The target was 4a-hydroxytetrahydrobiopterin dehydratase, an enzyme from the archaeal order Methanomicrobiales. The site lay across its helices and the loop region near its N-terminus, a surface where hydrophobic side chains sat among polar and charged ones.

Target sequence: MECTPDQEGLAPLTRREIADLKSQVPDWRIEEGRLIRRFETAHFMDSIALVTEIARIAKEQEHYPDIRITEYRHVDVIWYSYRYGGITQNDLIMAAKVSAFAQSRSL

The binder was a nanobody, which started as: EVQLVESGGGLVQAGESLRLSCAASGSISNVLLSGWYRQPPGKQREGVAAIFSNGYPLYAESVKGRFAISKANAKNTVYLQMNSLRPEDTAVYYCKVITLRRNYWGQGTQVTVSS

The predicted pose of the binder on its target:
Amino acid sequence: MECTPDQEGLAPLTRREIADLKSQVPDWRIEEGRLIRRFETAHFMDSIALVTEIARIAKEQEHYPDIRITEYRHVDVIWYSYRYGGITQNDLIMAAKVSAFAQSRSL
Amino acid sequence: EVQLVESGGGLVQAGESLRLSCAASGSISNVLLSGWYRQPPGKQREGVAAIFSNGYPLYAESVKGRFAISKANAKNTVYLQMNSLRPEDTAVYYCKVITLRRNYWGQGTQVTVSS
């Protein structure tokens, strides 16, 4: 199971391309050029468990998000390709995989 | 096991066109992206074109305006129309399908463009 390696030649998505593709990841928002979803959990250990599962998904694909836990219960998962300075197709793919995981867990 | 089968490759002269097809041997669920990749002689594999499940296409800069990707959902088939071919388009072309669960690769088809 694999994301597309960076060397596959496709550029970062334009603002228009992202807008057209947003329907593929409806639970994610665009904020400051990043693809972000906030999850709410009951307490800190639930937040850590969620982060751990997302990390497992990211490791399998070797494409990693920024993850932020605030107020012990807010978990932001943030997709952005630093090498390219923008959102790429891999970021959308990872967001879709995290959404499928979240749906399987009724999150 | 579902397999992707490429067809349509061959030898052509510069300026001519080819149409590649990639057919799935069975049903593939939850497709996110289908695409064409190529490996030129002695070089690393590179992306050529991709199409999202909603029909939105992406192209590498080197082929924009010359190549067109499309799909026929009812036939589980992805196409790459390659126009105005150049010798530097010579490569083995691979089909890839990315799903929520796994990715599929085809075996590759040779495209050779002679001057």
């Amino acid at each position: 199971m694999e994301c597309t390696p960076d060397q596959e030649g496709l550029a970062p998505l334009t603002r228009r391309e992202i807008a057209d593709l947003k329907s593929q990841v409806p639970d994610w928002r665009i904020e400051e050029g990043r693809l972000i979803r906030r999850f709410e959990t009951a307490h800190f250990m639930d937040s850590i468990a969620l982060v751990t599962e997302i990390a497992r998904i990211a490791k399998e694909q070797e494409h990693y998000p920024d993850i932020r836990i605030t107020e012990y219960r807010h978990v932001d998962v943030i997709w952005y390709s630093y090498r390219y300075g923008g959102i790429t197709q891999n970021d959308l793919i990872m967001a879709a995989k995290v959404s499928a995981f979240a749906q399987s867990r009724s999150l | 096991e579902v397999q992707l089968v490429e067809s349509g490759g061959g030898l052509v002269q510069a300026g001519e066109s080819l149409r590649l097809s990639c057919a799935a041997s069975g049903s593939i669920s939850n497709v996110l992206l289908s695409g064409w990749y190529r490996q030129p002689p002695g070089k690393q594999r590179e992306g050529v074109a991709a199409i999202f499940s909603n029909g939105y296409p992406l192209y590498a800069e080197s082929v924009k305006g010359r190549f067109a990707i499309s799909k026929a959902n009812a036939k589980n088939t992805v196409y790459l129309q390659m126009n105005s071919l150049r010798p530097e388009d010579t490569a083995v072309y691979y089909c890839k399908v990315i799903t929520l669960r796994r990715n599929y690769w085809g075996q590759g088809t040779q495209v050779t463009v002679s001057s």

All structures and binding effects described here were computed by a predictive model, and none was measured at the bench. Each substitution was made on the template, meaning the best design so far. Residues are numbered sequentially along each chain, without an antibody numbering scheme.

## Design 1: S53Q

S53, in the nanobody's CDR2 loop, formed a hydrogen bond with target Q24. Replacing it with glutamine left computed binding about level. The longer side chain kept the bond and also rested against Q24, but the extra contact apparently added little, and serine stayed.

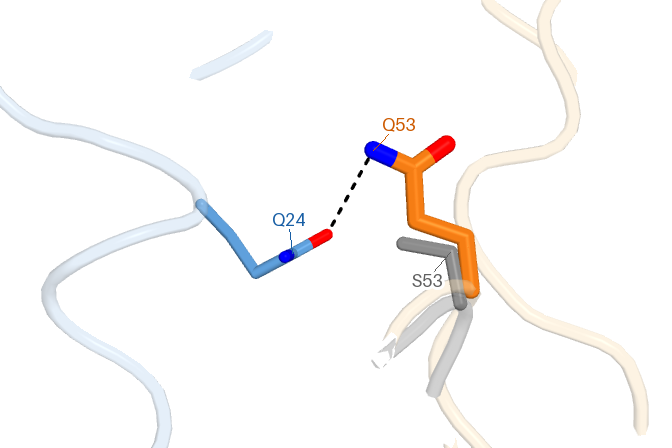
S53Q beside target Q24, with the old side chain in gray, the new one in orange and the target residue in blue. Here and below, any dashes link polar atoms that lie close in one sampled model; the description keeps to bonds found in a majority of the models.

## Design 2: L100H

Histidine replaced L100 in CDR3, which touched target A100 and made a backbone hydrogen bond to target K97. Computed binding went up sharply, and this design became the template.

H100 still touched A100, though the bond to K97 was gone. Elsewhere, binder N103 gained a hydrogen bond to K97, and binder W105 met target M1. The benefit may have come from this wider rearrangement more than from histidine's own contact.

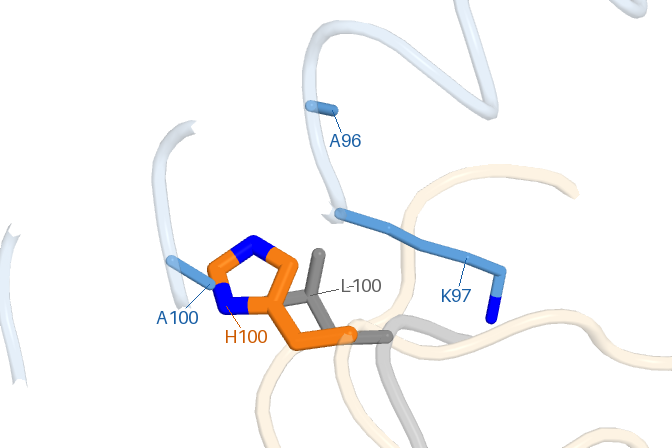
L100H with target A96, K97 and A100.

## Design 3: Y56F

Y56 in CDR2 lay against target E17, D20 and L21, and phenylalanine removed only its hydroxyl. Computed binding went down. The ring kept the same neighbors, while binder W105 lost touch with target M1. A polar hydroxyl plausibly suited the acidic E17 and D20 better than a bare ring edge did.

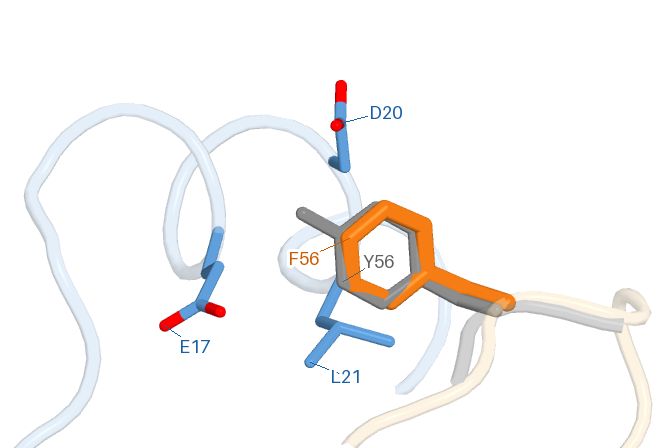
Y56F against target E17, D20 and L21.

## Design 4: L58V

Also in CDR2, L58 contacted target L13 and E17. Shortening it to valine sent computed binding far down. V58 touched target L10 and L13 but no longer E17. Binder L33 picked up target Q89, and binder W105 lost target M1. Leucine's longer reach probably filled this spot better.

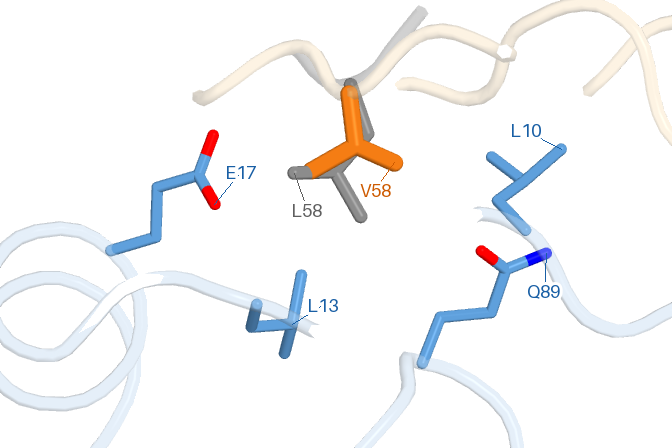
L58V among target L10, L13, E17 and Q89.

## Design 5: L58K

The same leucine, next to target L13 and E17, was changed to lysine. Computed binding dropped steeply, and the nanobody could not be placed reliably on the target. Although lysine might have paired with E17, this result and the valine one suggested a need for both hydrophobicity and leucine's shape.

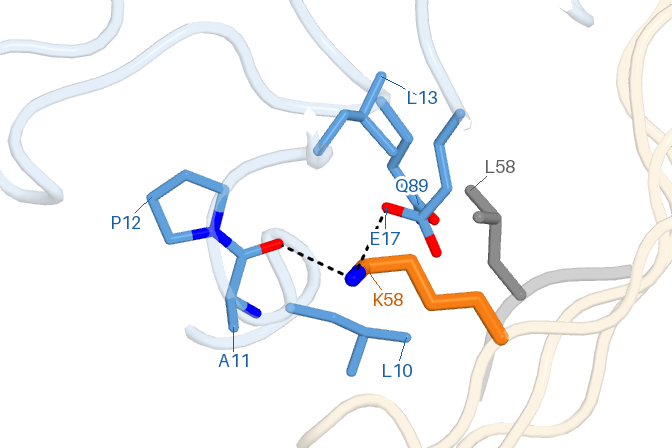
L58K with nearby target residues, including L10, L13 and E17.

## Design 6: Y56N

Small, polar asparagine took the place of the Y56 ring that covered target E17, D20 and L21. The result was a large fall in computed binding, with no trustworthy bound arrangement. Polarity alone seemed unable to replace the ring's contact with L21.

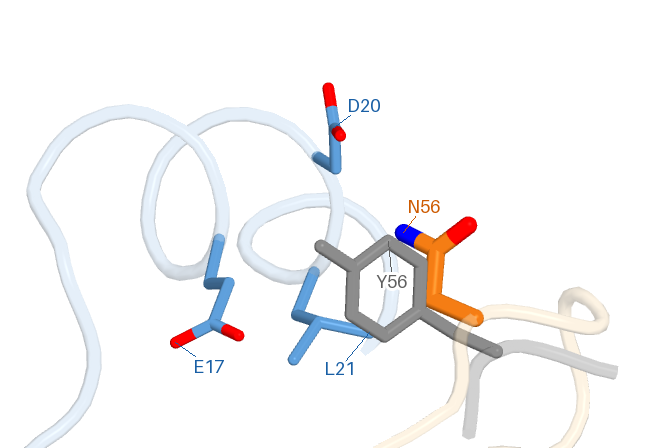
Y56N near target E17, D20 and L21.

## Design 7: F52V

F52 in CDR2, which leaned on target L21 in the template, became valine. Computed binding went down a long way. The predicted complex was too uncertain to give contacts, but valine, though hydrophobic, was probably too small to fill the ring's space.

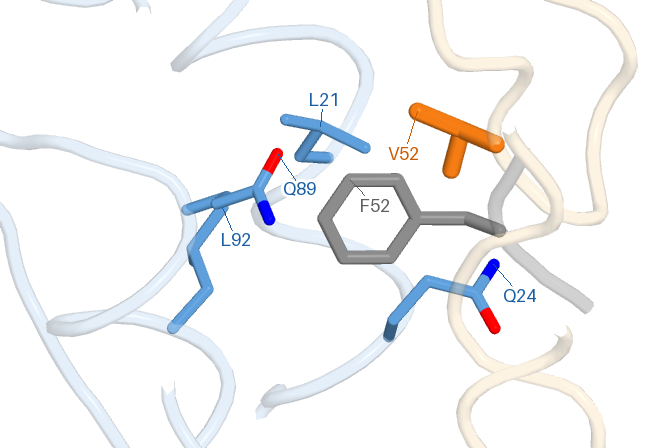
F52V with target L21, Q24, Q89 and L92.

## Design 8: F52T

Threonine offered a hydroxyl where F52 had met target L21. Computed binding again fell heavily, and the nanobody's position was unresolved. Threonine is about the size of valine, so lost bulk was the simplest explanation for both results.

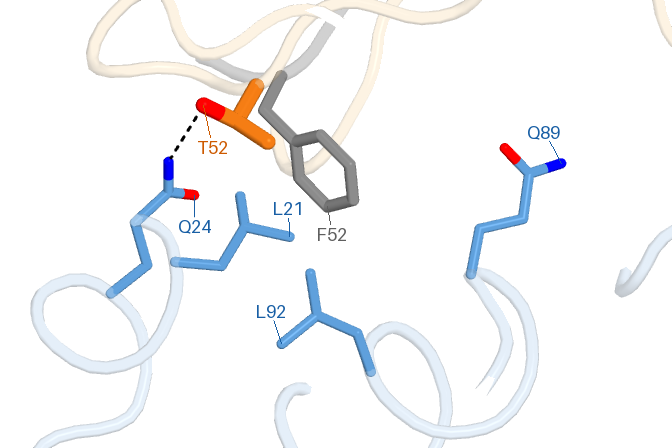
F52T with target L21, Q24, Q89 and L92.

## Design 9: Y56R

Arginine put a positive charge where Y56 had touched target L21 and the acidic E17 and D20. This lowered computed binding greatly and left no dependable pose. Complementary charge apparently could not stand in for the packing of an aromatic ring.

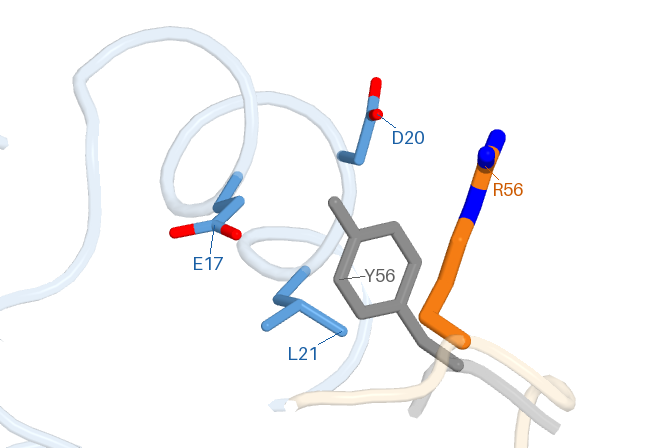
Y56R beside target E17, D20 and L21.

## Design 10: R101Y

R101 in CDR3 only grazed target E60 and K97. With tyrosine there, computed binding was essentially unchanged. The new ring settled against target A100, but the position seemed peripheral, and the template kept its arginine.

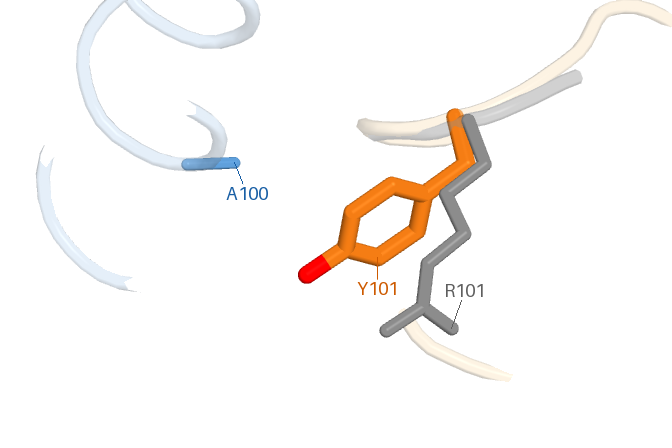
R101Y next to target A100.

## Design 11: N54L

N54 in CDR2 sat against target Q24 and was swapped for leucine, which is similar in size but nonpolar. Computed binding plunged, and no clear binding geometry emerged. Asparagine may have suited the polar surroundings or supported the turn of the loop.

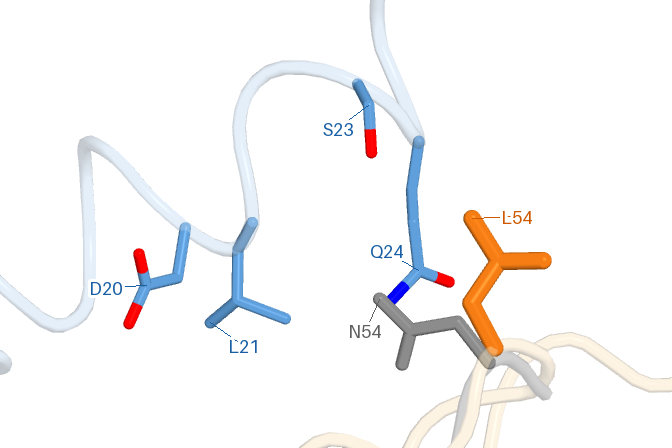
N54L with target D20, L21, S23 and Q24.

## Design 12: Y56I

Isoleucine brought a branched hydrocarbon to Y56's place over target E17, D20 and L21. Computed binding declined. I56 held on to D20 and L21 but lost E17. Binder N54 gained a hydrogen bond to the D20 backbone, while binder L33 parted from target I93.

Isoleucine and phenylalanine cost less than asparagine and arginine, which suggested that hydrophobic contact mattered most here, with tyrosine's hydroxyl adding something further.

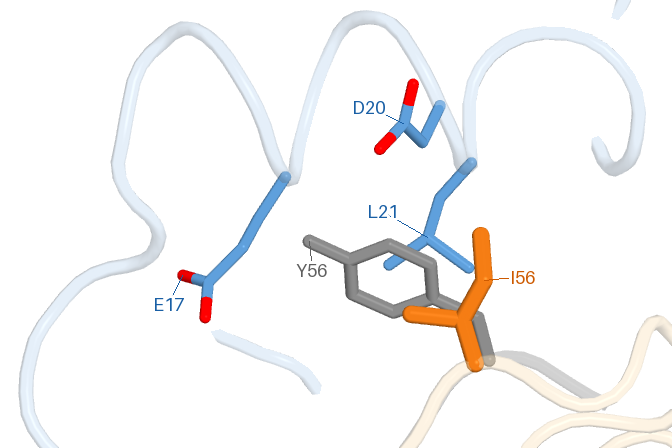
Y56I against target E17, D20 and L21.

## Design 13: N54Y

Tyrosine was substituted for N54, the neighbor of target Q24. Computed binding went down markedly, leaving the bound structure in doubt. Taken with the leucine result, this hinted that the position needed a compact polar residue.

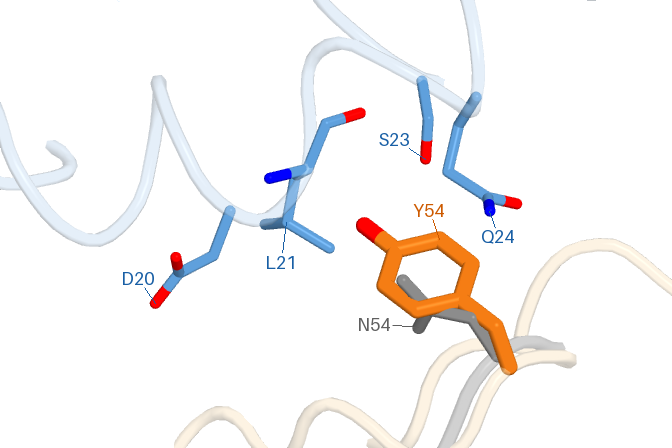
N54Y laid onto the earlier design's pose, with target D20, L21, S23 and Q24.

## Design 14: L32I

In CDR1, L32 touched target A96, and isoleucine moved its branch point closer to the backbone. Computed binding went up, and L32I joined L100H in the template. I32 reached target I93 as well as A96, so it probably fitted this hydrophobic helix face more closely.

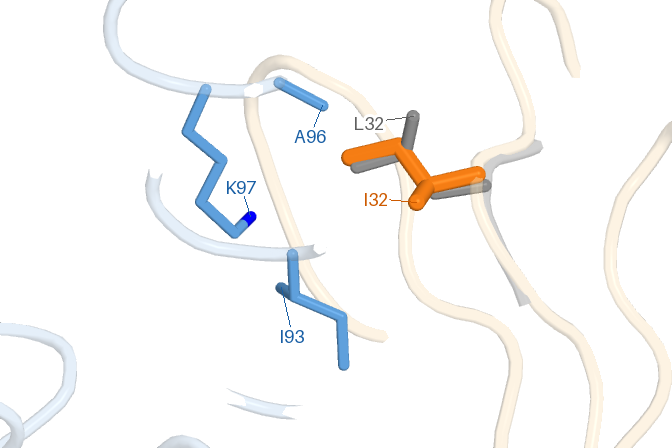
L32I with target I93, A96 and K97.

## Design 15: N103L

N103 in CDR3, hydrogen bonded to target Q61 and K97, was changed to leucine. A steep drop in computed binding followed, without a credible placement of the nanobody. Leucine's side chain cannot form those bonds, which likely accounted for the loss.

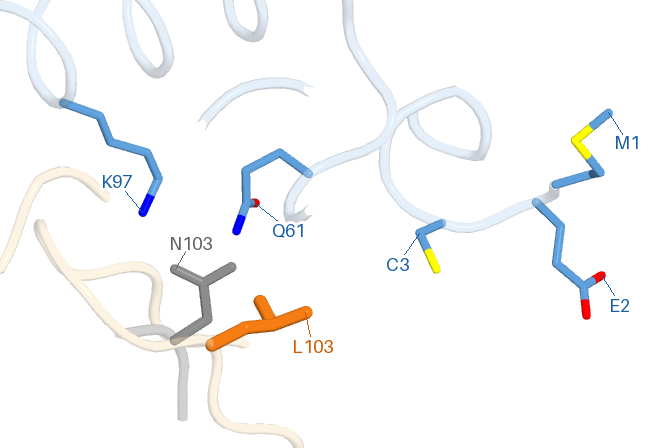
N103L among target M1, E2, C3, Q61 and K97.

## Design 16: F52W

F52, which by now contacted target L21 and L92, was enlarged to tryptophan. Computed binding rose, and the substitution was kept. W52 retained both neighbors, extended to target Q24, Q89 and I93, and hydrogen bonded to Q89, although binder I32 gave up its contact with I93. In line with the valine and threonine results, this spot appeared to reward a broad aromatic surface.

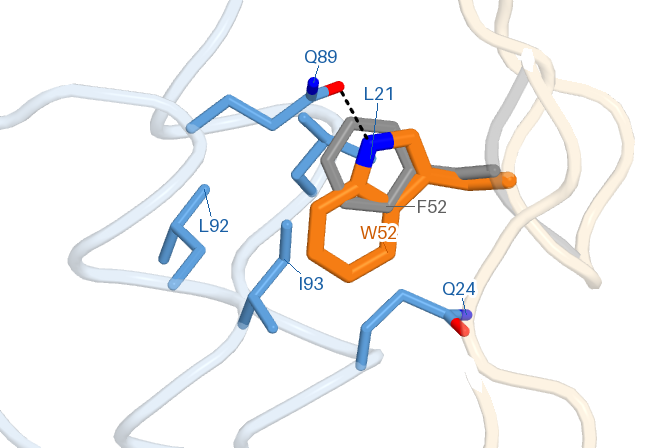
F52W with target L21, Q24, Q89, L92 and I93.

## What the predictions favored

The best design carried L32I+F52W+L100H, and its computed binding stood far above that of the start, with a confidently predicted interface.

Final sequence: EVQLVESGGGLVQAGESLRLSCAASGSISNVILSGWYRQPPGKQREGVAAIWSNGYPLYAESVKGRFAISKANAKNTVYLQMNSLRPEDTAVYYCKVITHRRNYWGQGTQVTVSS

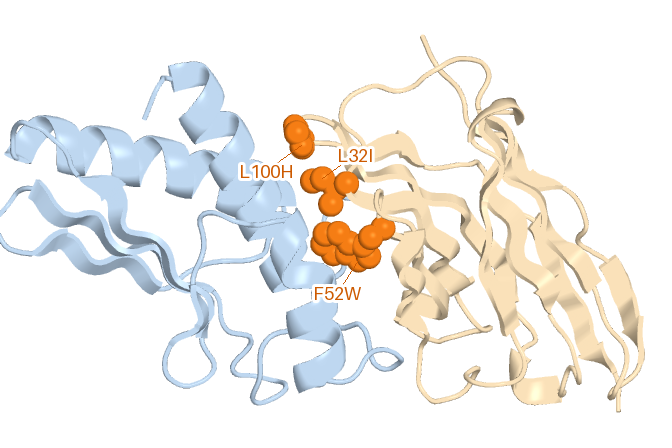
The final complex, with the target in pale blue, the binder in pale orange and the substituted side chains as orange spheres.

The predictions favored a hydrophobic center built largely from CDR2. That meant a large aromatic at binder position 52 against target L21, L92 and I93, with tryptophan also bonding to target Q89. It also meant leucine at 58 against target L13, and tyrosine at 56, which in the final complex both covered target L21 and hydrogen bonded to target D20. In CDR1, isoleucine at 32 was preferred beside target A96.

Around that center, the predictions favored polar binder residues: asparagine at 54 beside target Q24, histidine at 100 on target A100, and asparagine at 103 bonding to target E2, Q61 and K97. Binder positions 53 and 101 each tolerated the one alternative tried. For computed binding, the changes to avoid were shrinking 52 or 58, replacing the tyrosine at 56, making 54 or 103 more hydrophobic, and trading packing at 56 or 58 for a positive charge, even with acidic target residues close by.